Designing an antibody Fv against a BRO-N domain-containing protein

The target is a BRO-N domain-containing protein from Nostocaceae: MSDLSVFVFESQQVRFVGTPEKPEWVAADVCAILEIKNPNDALGSFDEDERGLANVYTPVDDNPQGQEMLTVTEAGLNKHFSLSL

The starting Fv, with its heavy chain (HC) and light chain (LC) each numbered sequentially: VH: QVQLQQSGPRLVRPSQTLSLTCAISGDSVSKDYTVWSWIRQSPSRGLEWLGRTFYLKSWRNDYAVSVKSRITVNPDTSRNQFTLQLNSVTPEDTALYYCARNQIIVSPDDNNAFDYWGQGTLVTVSS VL: QSALTQPASVSGSPGQSITISCTGTSSDVLTYGYINWYQQHPDKAPKVLLYETSKRASGVSSRFSGSKSGNTASLTISGLQAEDQADYHCSSFTGNGGYVFGGGTKLTVL

Computed backbone of the complex, before any changes:
């Protein structure tokens, strides 16, 4: 079960699903914060090490709940958005 | 408009391979974040997801544990279609087979529901 | 046995409200918080009604609503109509790249 943490950037939340050694964030949250109107196009040019897939779970007692979401790695954030979280 | 058109035989003998094809129009089998699945339906088991193929910088596959040793799902980009092969079938594989599309969640408005389905192919496994 | 359990059948009269449940039944690491619901009429493929437990797909009547309490999701159909007679399926992503469906519920409109 992947851990779910929330980072705050400019009073908005970005879900973290990676580890301190391999940080990854939910792409939808990053795109929402950056007000990217067409996330599919913006992320389409990313290299394989700049994107990932994660099971993003909402914390609920003993029954994790979530869905499969695209993630952005630290490399992707730095290179394409000039952003460090 | 996306359409999924299925083809393949309706009768397969036990121990043979079930092969089905899903032809795609209005979309591309290699479109990023788009996921192509086979799902079957029987009275005793209801809807049962079998496996998927999708392209995300490279081709990826995932298969249900119950059929993992017997199943292959392959894309065919030149014909814009994807196929199901299920080896060593038994009468328990008799079902109505569907191909279906869903997606990886990329933007806030995306969802992972199966939004387009083929017409269904009833496959009977019998001697 | 499916990791999602639905009643085999439910019935109601026109104008009534009915609820179909979908309950997680296994200690498997399966995801139940984001439930999708599908409607299936005879001889047709399933059609998306709800996603993310309670959000209606495009073109779906507000008579269809969804909720979740604990390990049970519910589909509620208000103002029941004859065309609502169909099979209803819940599903969830399993976390291993796959999906699980409930056993399905046949709704009969009396």
């Amino acid at each position: 079960m992947s851990d779910l943490s929330v980072f705050v950037f400019e009073s908005q939340q970005v879900r973290f699903v990676g580890t301190p050694e391999k940080p990854e964030w939910v792409a939808a949250d990053v795109c929402a914060i950056l007000e990217i109107k067409n996330p599919n196009d913006a992320l389409g040019s990313f290299d394989e090490d700049e994107r990932g897939l994660a099971n993003v779970y909402t914390p609920v007692d003993d029954n994790p709940q979530g869905q499969e979401m695209l993630t952005v790695t630290e490399a992707g954030l730095n290179k394409h958005f000039s952003l460090s979280l | 408009q996306v359409q999924l058109q299925q083809s393949g035989p309706r009768l397969v003998r036990p121990s043979q391979t079930l092969s089905l094809t899903c032809a795609i129009s209005g979309d591309s089998v290699s479109k990023d974040y788009t996921v192509w699945s086979w799902i079957r339906q029987s009275p005793s088991r209801g809807l049962e997801w079998l496996g998927r193929t999708f392209y995300l910088k490279s081709w990826r596959n995932d298969y249900a544990v119950s059929v993992k040793s017997r199943i292959t799902v392959n894309p065919d980009t030149s014909r814009n279609q994807f196929t199901l092969q299920l080896n060593s079938v038994t009468p328990e594989d008799t079902a109505l087979y569907y191909c279906a599309r869903n997606q990886i969640i990329v933007s806030p408005d995306d969802n992972n529901a199966f939004d387009y389905w083929g017409q269904g192919t009833l496959v009977t496994v019998s001697s | 046995q499916s990791a999602l359990t639905q009643p085999a059948s439910v019935s109601g009269s026109p104008g009534q409200s009915i609820t179909i449940s979908c309950t997680g039944t296994s200690s498997d690491v399966l995801t139940y918080g984001y439930i999708n619901w599908y409607q299936q009429h005879p001889d047709k493929a399933p059609k998306v009604l709800l996603y993310e437990t309670s959000k209606r797909a495009s073109g779906v009547s507000s008579r269809f609503s969804g909720s979740k309490s604990g390990n049970t999701a519910s589909l509620t159909i208000s103002g029941l109509q004859a065309e609502d007679q169909a099979d209803y399926h819940c599903s969830s992503f399993t976390g291993n790249g796959g999906y699980v469906f409930g056993g399905g519920t046949k709704l009969t409109v009396l």

All structures and binding outcomes here are computed predictions, and none has been measured.

Q: Is HC Leu56→Met predicted to be harmful or helpful to the complex?

A: Helpful, and this design becomes the baseline. In CDR-H2, leucine rests against target Arg51, Leu53 and Leu70. Methionine keeps these contacts and also reaches target Gly52, so its longer, more flexible side chain may fit the strand surface better.

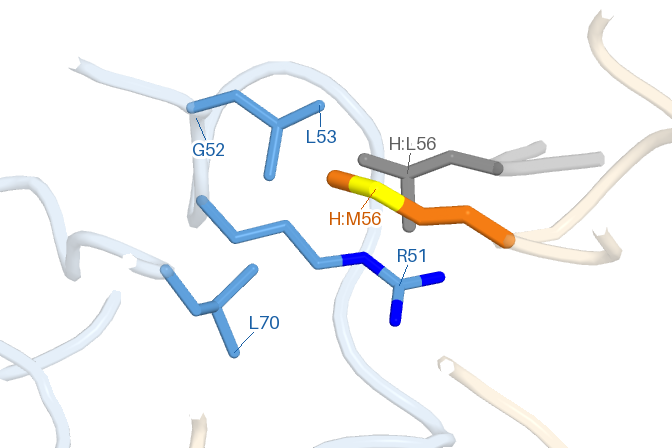
HC Leu56→Met, with the old side chain in gray, the new one in orange, and target Arg51, Gly52, Leu53 and Leu70 in blue. Only one of the repeated predictions is pictured each time, with dashes for its possible hydrogen bonds; the text follows the consensus of the predictions, so the two can differ.

Q: If we introduce LC Phe93→Tyr, should we expect the binder to improve?

A: No, expect no meaningful change. In the baseline, this CDR-L3 phenylalanine lies against target Glu68. Tyrosine adds a hydrogen bond to that residue and touches target Asn55 and Gln67, but the extra contacts bring no clear benefit, and the baseline stays.

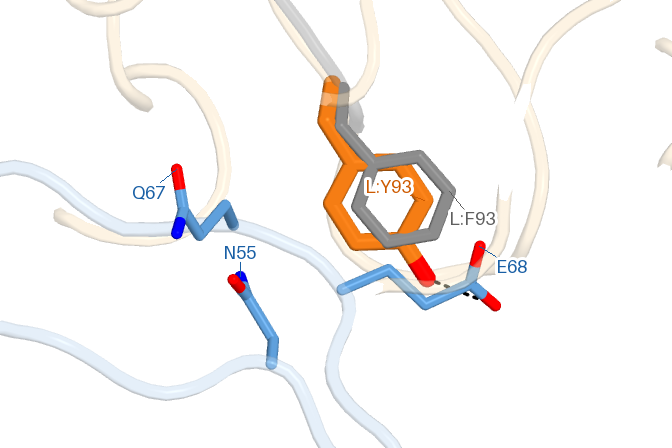
LC Phe93→Tyr beside target Asn55, Gln67 and Glu68.

Q: What would you expect HC Phe54→Ile + LC Phe93→Tyr to do to binding, if anything?

A: Probably strengthen it, and both mutations are carried forward. In CDR-H2, HC Phe54 touches target Leu53, whereas isoleucine has no lasting target contact. LC Tyr93 repeats its contacts from the previous round. Since the tyrosine alone is neutral, the gain seems to need the isoleucine, by itself or in combination. Removing the ring may let the loop resettle: HC Met56 gains a backbone hydrogen bond to target Arg51, and HC Lys57 bonds to the backbone of target Ser45.

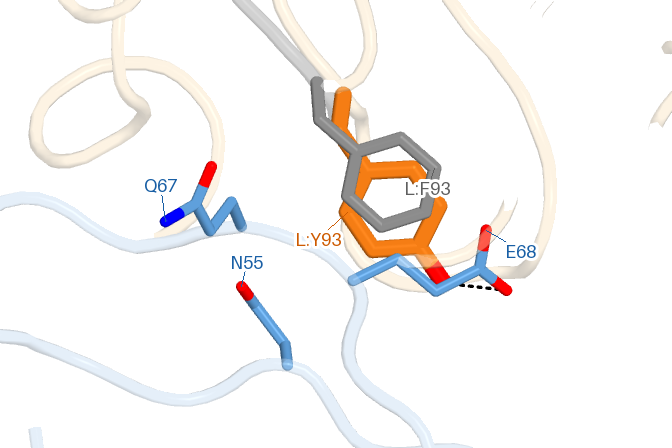
LC Phe93→Tyr, one of the paired mutations, with target Asn55, Gln67 and Glu68.

Q: Say whether LC Tyr32→Asn + LC Gly33→Leu raises predicted binding.

A: It does, and both CDR-L1 mutations join the baseline. Asparagine gives up the tyrosine's packing against target Met1 and Tyr57, keeps the main-chain hydrogen bond with target Gly66, and bonds to the backbone of target Pro64. Leucine settles against target Gly66, which glycine only grazes. The loop may now match this stretch of backbone better, though neither mutation can be credited separately.

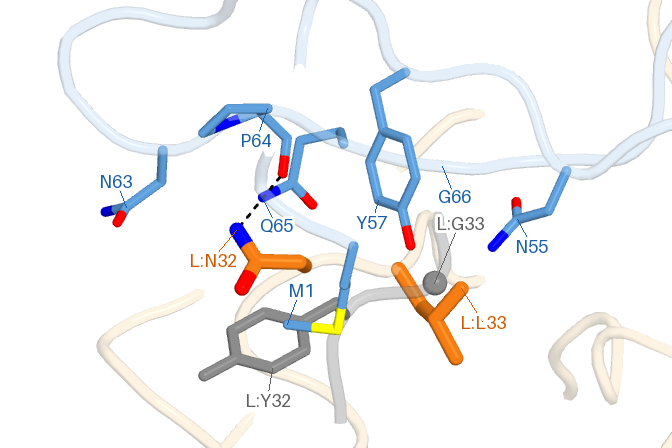
LC Tyr32→Asn + LC Gly33→Leu near target Met1, Tyr57, Pro64, Gln65 and Gly66.

Q: True or false: with LC Leu33→Asn, the binder is predicted to bind less well than the baseline.

A: False; it is predicted to bind about as well, and leucine stays. Asparagine still meets target Gly66 and adds a hydrogen bond to target Asn55, while LC Asn32 loses its bond to target Pro64. The gain and loss may cancel.

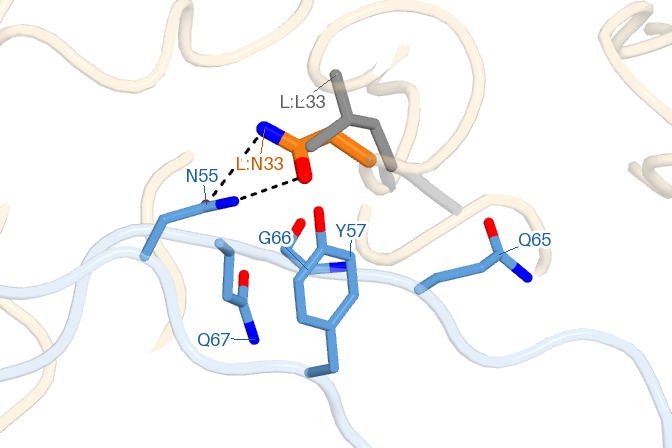
LC Leu33→Asn among target Asn55, Tyr57, Gln65, Gly66 and Gln67.

Q: Is LC Leu33→Ile harmful or helpful to the modelled complex?

A: Neither; it is roughly neutral, so the baseline is unchanged. Both side chains lie against target Gly66. With leucine, isoleucine and asparagine faring alike, this position appears tolerant of differences in branching and polarity.

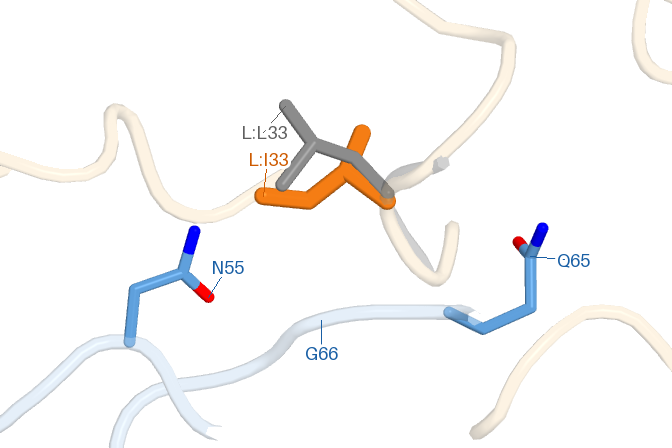
LC Leu33→Ile with target Asn55, Gln65 and Gly66.

Q: If we introduce HC Ile104→Lys + LC Tyr34→Asn, should we expect an improvement?

A: No, expect a large decline; neither is kept. In CDR-H3, lysine forms a salt bridge with target Glu68 but loses the isoleucine's contact with target Leu70. In CDR-L1, asparagine engages target Gly66 but gives up the tyrosine's packing against target Thr58, Gln65 and Gln67. Lost packing plausibly outweighs the new polar contacts, though either mutation could be responsible.

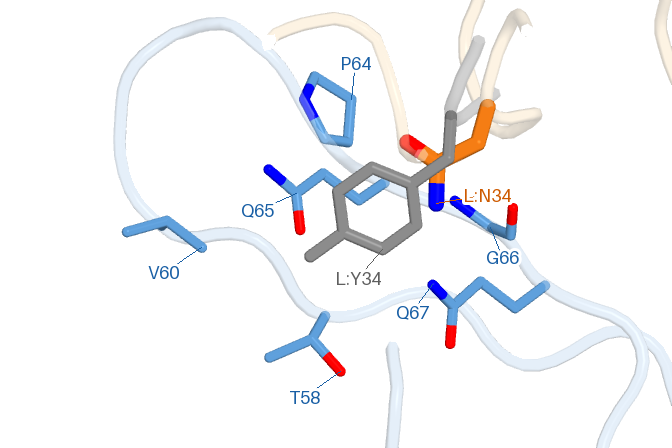
LC Tyr34→Asn near target Thr58, Gln65, Gly66 and Gln67.

Q: What would you expect HC Met56→Trp + LC Tyr34→Leu to do to the strength of binding?

A: Probably weaken it greatly, so the baseline stands. The binder shifts on the target. Tryptophan covers target Arg51, Gly52, Leu53 and Leu70 but lacks the methionine's backbone hydrogen bond, and HC Tyr33 lets go of target Leu43. LC Leu34 retains only target Gln67. This is another steep drop involving LC Tyr34, which suggests its ring matters, although the tryptophan's bulk could also be to blame.

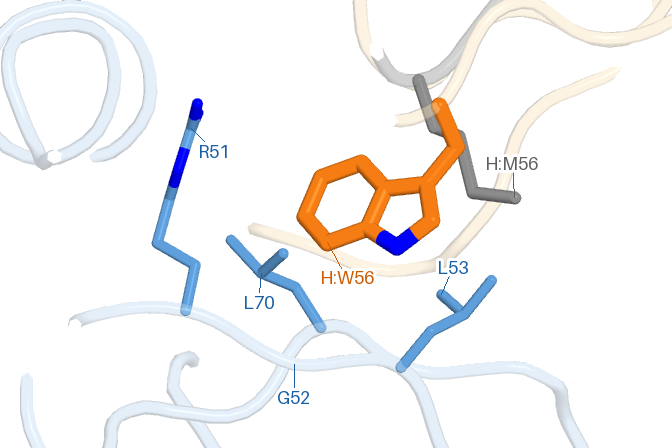
HC Met56→Trp with target Arg51, Gly52, Leu53 and Leu70, the old binder overlaid on the new pose.

Q: Say whether HC Asp32→Tyr + HC Ile105→Leu raises predicted binding.

A: It doesn't; predicted binding is flat, and neither is adopted. In CDR-H1, tyrosine removes a negative charge near target Asp41 and leans on target Gly44. In CDR-H3, leucine reproduces the isoleucine's packing with target Gln67 and Met69 and its main-chain bond to target Leu70. Farther along that loop, HC Ser107 and Pro108 lose contacts, perhaps offsetting any relief from charge repulsion.

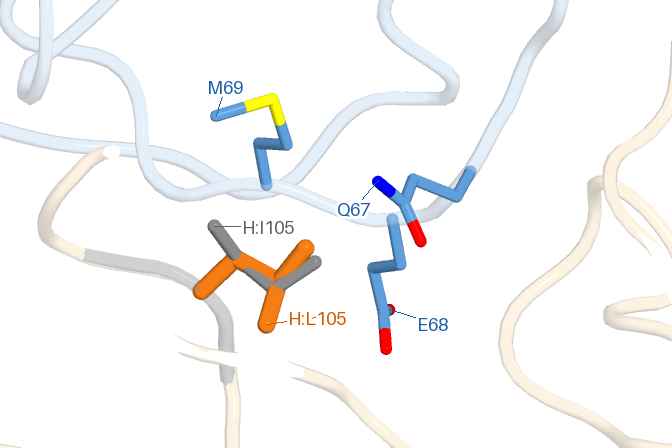
HC Ile105→Leu alongside target Gln67, Glu68 and Met69.

Q: True or false: with LC Glu52→Lys, the binder is no longer expected to bind as well as the baseline.

A: True, it is expected to bind less well, and glutamate stays. This CDR-L2 glutamate lies against target Gln67 and hydrogen-bonds to it, whereas lysine hardly reaches it. Lysine's side chain cannot accept a hydrogen bond from the glutamine amide, which may explain the decline.

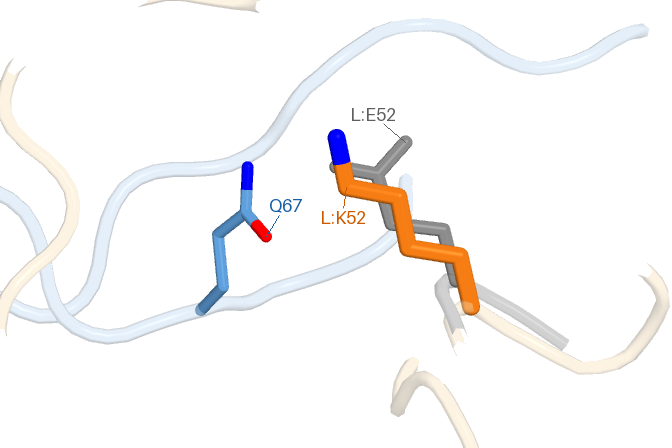
LC Glu52→Lys with target Gln67.

Q: Is HC Tyr33→His predicted to harm or help the complex?

A: Neither; it is roughly neutral, and tyrosine remains. This CDR-H1 tyrosine nestles among target Asn40, Leu43, Gly44, Arg51 and Leu70 and bonds to the Leu43 backbone. Histidine still touches both leucines and hydrogen-bonds to target Asn40 and Arg51. Either polar ring seems to suit this mixed patch.

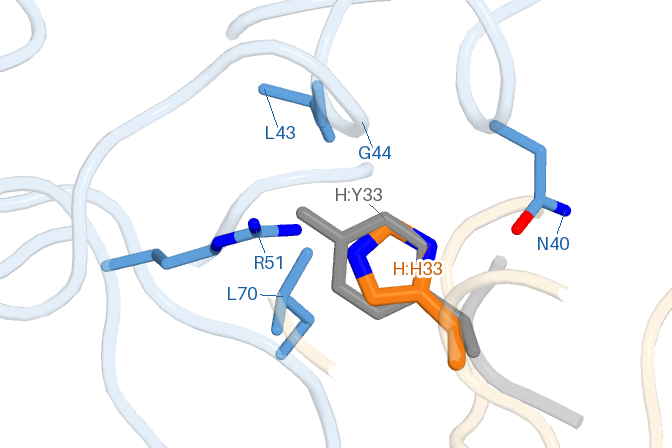
HC Tyr33→His amid target Asn40, Leu43, Gly44, Arg51 and Leu70.

Q: If we introduce HC Arg60→Gly, should we expect a better binder?

A: No, expect no meaningful change, so the baseline holds. The CDR-H2 arginine touches target Leu53, while glycine makes no consistent contact. That interaction apparently contributes little.

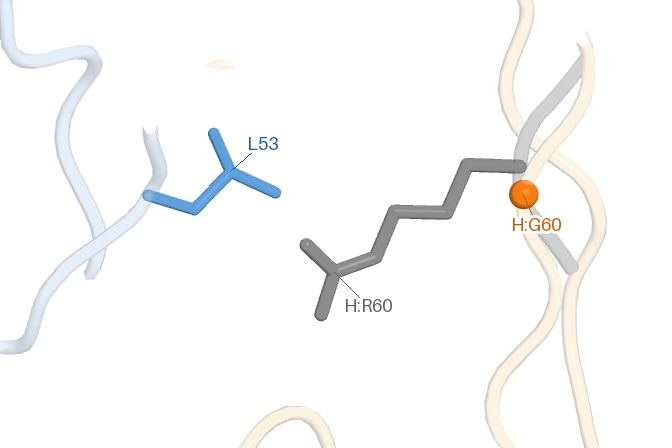
HC Arg60→Gly near target Leu53.

Q: What effect on binding, if any, would you expect from HC Arg52→Tyr + HC Met56→Leu?

A: Probably a severe weakening, and the CDR-H2 pair is dropped. Tyrosine replaces the arginine's salt bridge to target Glu68 with a hydrogen bond. Leucine keeps target Leu53 but loses the methionine's hold on target Arg51. Removing the charge pair may be costly, but this round also reverses an earlier gain, so the causes cannot be separated.

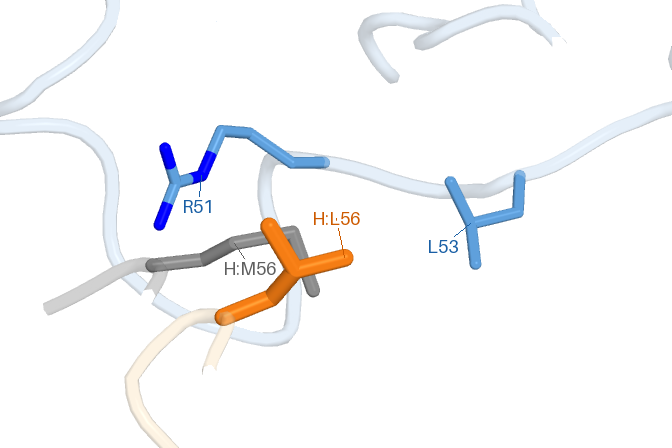
HC Met56→Leu beside target Arg51 and Leu53.

Q: Say whether HC Ser107→Gly raises computed binding.

A: It does, and glycine enters the baseline. In CDR-H3, serine sits against target Pro39, while glycine only brushes target Ala28 and Pro39. The contacts do not explain the gain; glycine's backbone freedom may ease the shape of the loop.

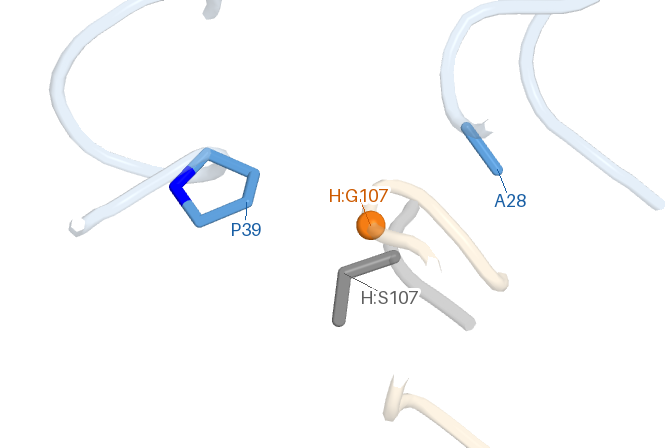
HC Ser107→Gly with target Ala28 and Pro39.

Q: True or false: with HC Asp110→Met, predicted binding falls below the baseline.

A: True, predicted binding falls a long way, and aspartate stays. This CDR-H3 aspartate only skims target Asn40, and methionine finds no stable partner on the target, so direct contacts explain little. HC Met56 and Lys57 lose their hydrogen bonds to target Arg51 and Ser45, hinting at an indirect effect on how the heavy chain sits.

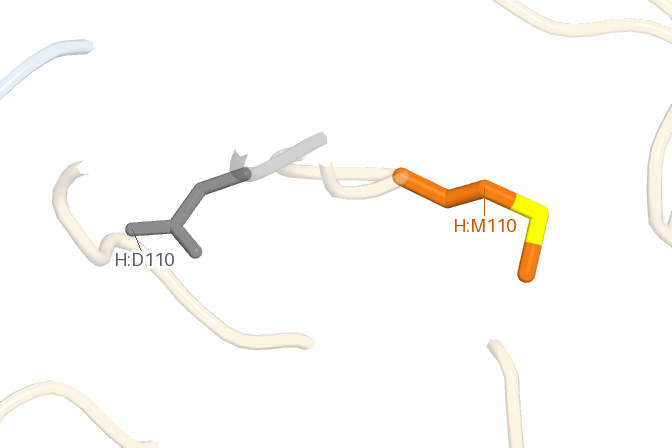
HC Asp110→Met, with the old binder overlaid on the new pose and no target residue near enough to draw.

Q: Is HC Lys57→Ile + LC Thr31→Asn harmful or helpful to the predicted complex?

A: Harmful, and neither is kept. In CDR-H2, isoleucine touches target Asp47, Glu48 and Arg51 but forfeits the lysine's salt bridge to Asp47 and its bond to the backbone of target Ser45. In CDR-L1, asparagine loses the threonine's backbone bond to target Gln65 and merely grazes target Asn63. Either loss of polar contacts could account for the decline.

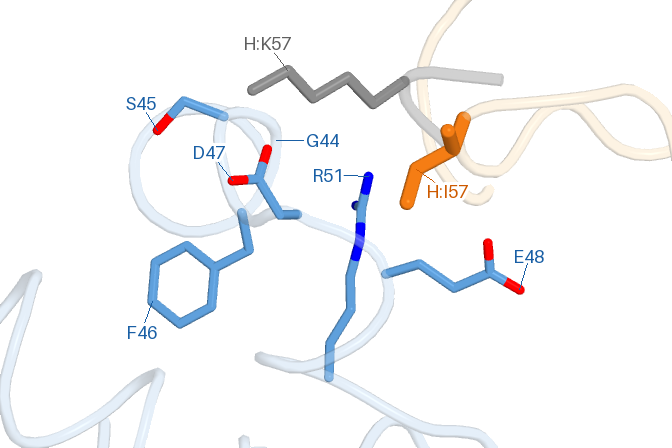
HC Lys57→Ile near target Ser45, Asp47, Glu48 and Arg51.

The best design carries HC Phe54→Ile + HC Leu56→Met + HC Ser107→Gly + LC Tyr32→Asn + LC Gly33→Leu + LC Phe93→Tyr. It is predicted to bind far better than the starting Fv, with a confidently modelled interface.

Its sequence: VH: QVQLQQSGPRLVRPSQTLSLTCAISGDSVSKDYTVWSWIRQSPSRGLEWLGRTIYMKSWRNDYAVSVKSRITVNPDTSRNQFTLQLNSVTPEDTALYYCARNQIIVGPDDNNAFDYWGQGTLVTVSS VL: QSALTQPASVSGSPGQSITISCTGTSSDVLTNLYINWYQQHPDKAPKVLLYETSKRASGVSSRFSGSKSGNTASLTISGLQAEDQADYHCSSYTGNGGYVFGGGTKLTVL

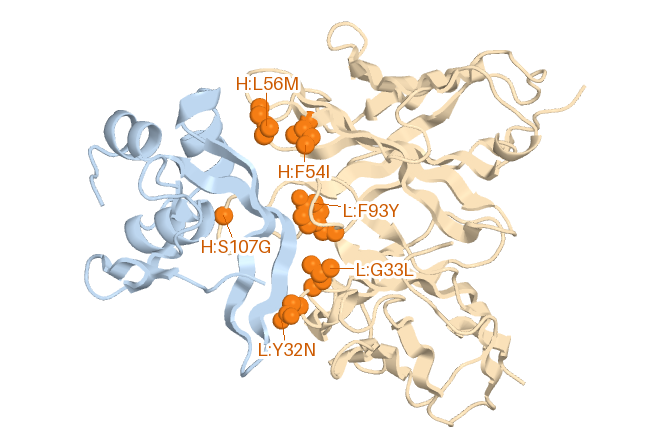
The whole final complex, with the target in pale blue, the binder in pale orange, and side chains that differ from the start as orange spheres.

For this target, the predictions favor a hydrophobic CDR-H3 stretch, HC Ile104, Ile105 and Val106, lying across target Pro39, Leu43, Leu53, Met69 and Leu70, with main-chain bonds to target Ala28 and Leu70. In the same loop they prefer glycine to serine at HC 107, and strongly prefer aspartate to methionine at HC 110. Elsewhere they favor a polar ring at HC 33, flexible methionine at HC 56, and isoleucine at HC 54 in the company of LC Tyr93. Positive side chains at HC 52 and 57 appear to suit target Glu68 and Asp47, though neither position is tested alone.

On the light chain, the predictions favor close engagement of target Pro64 to Gln67: asparagine at LC 32 together with a medium-sized residue at LC 33, probably tyrosine at LC 34, and glutamate at LC 52. They argue against lysine at LC 52 and, less certainly because the mutations come in pairs, against removing the LC Tyr34 ring, breaking the salt bridges, or placing lysine at HC 104 or tryptophan at HC 56.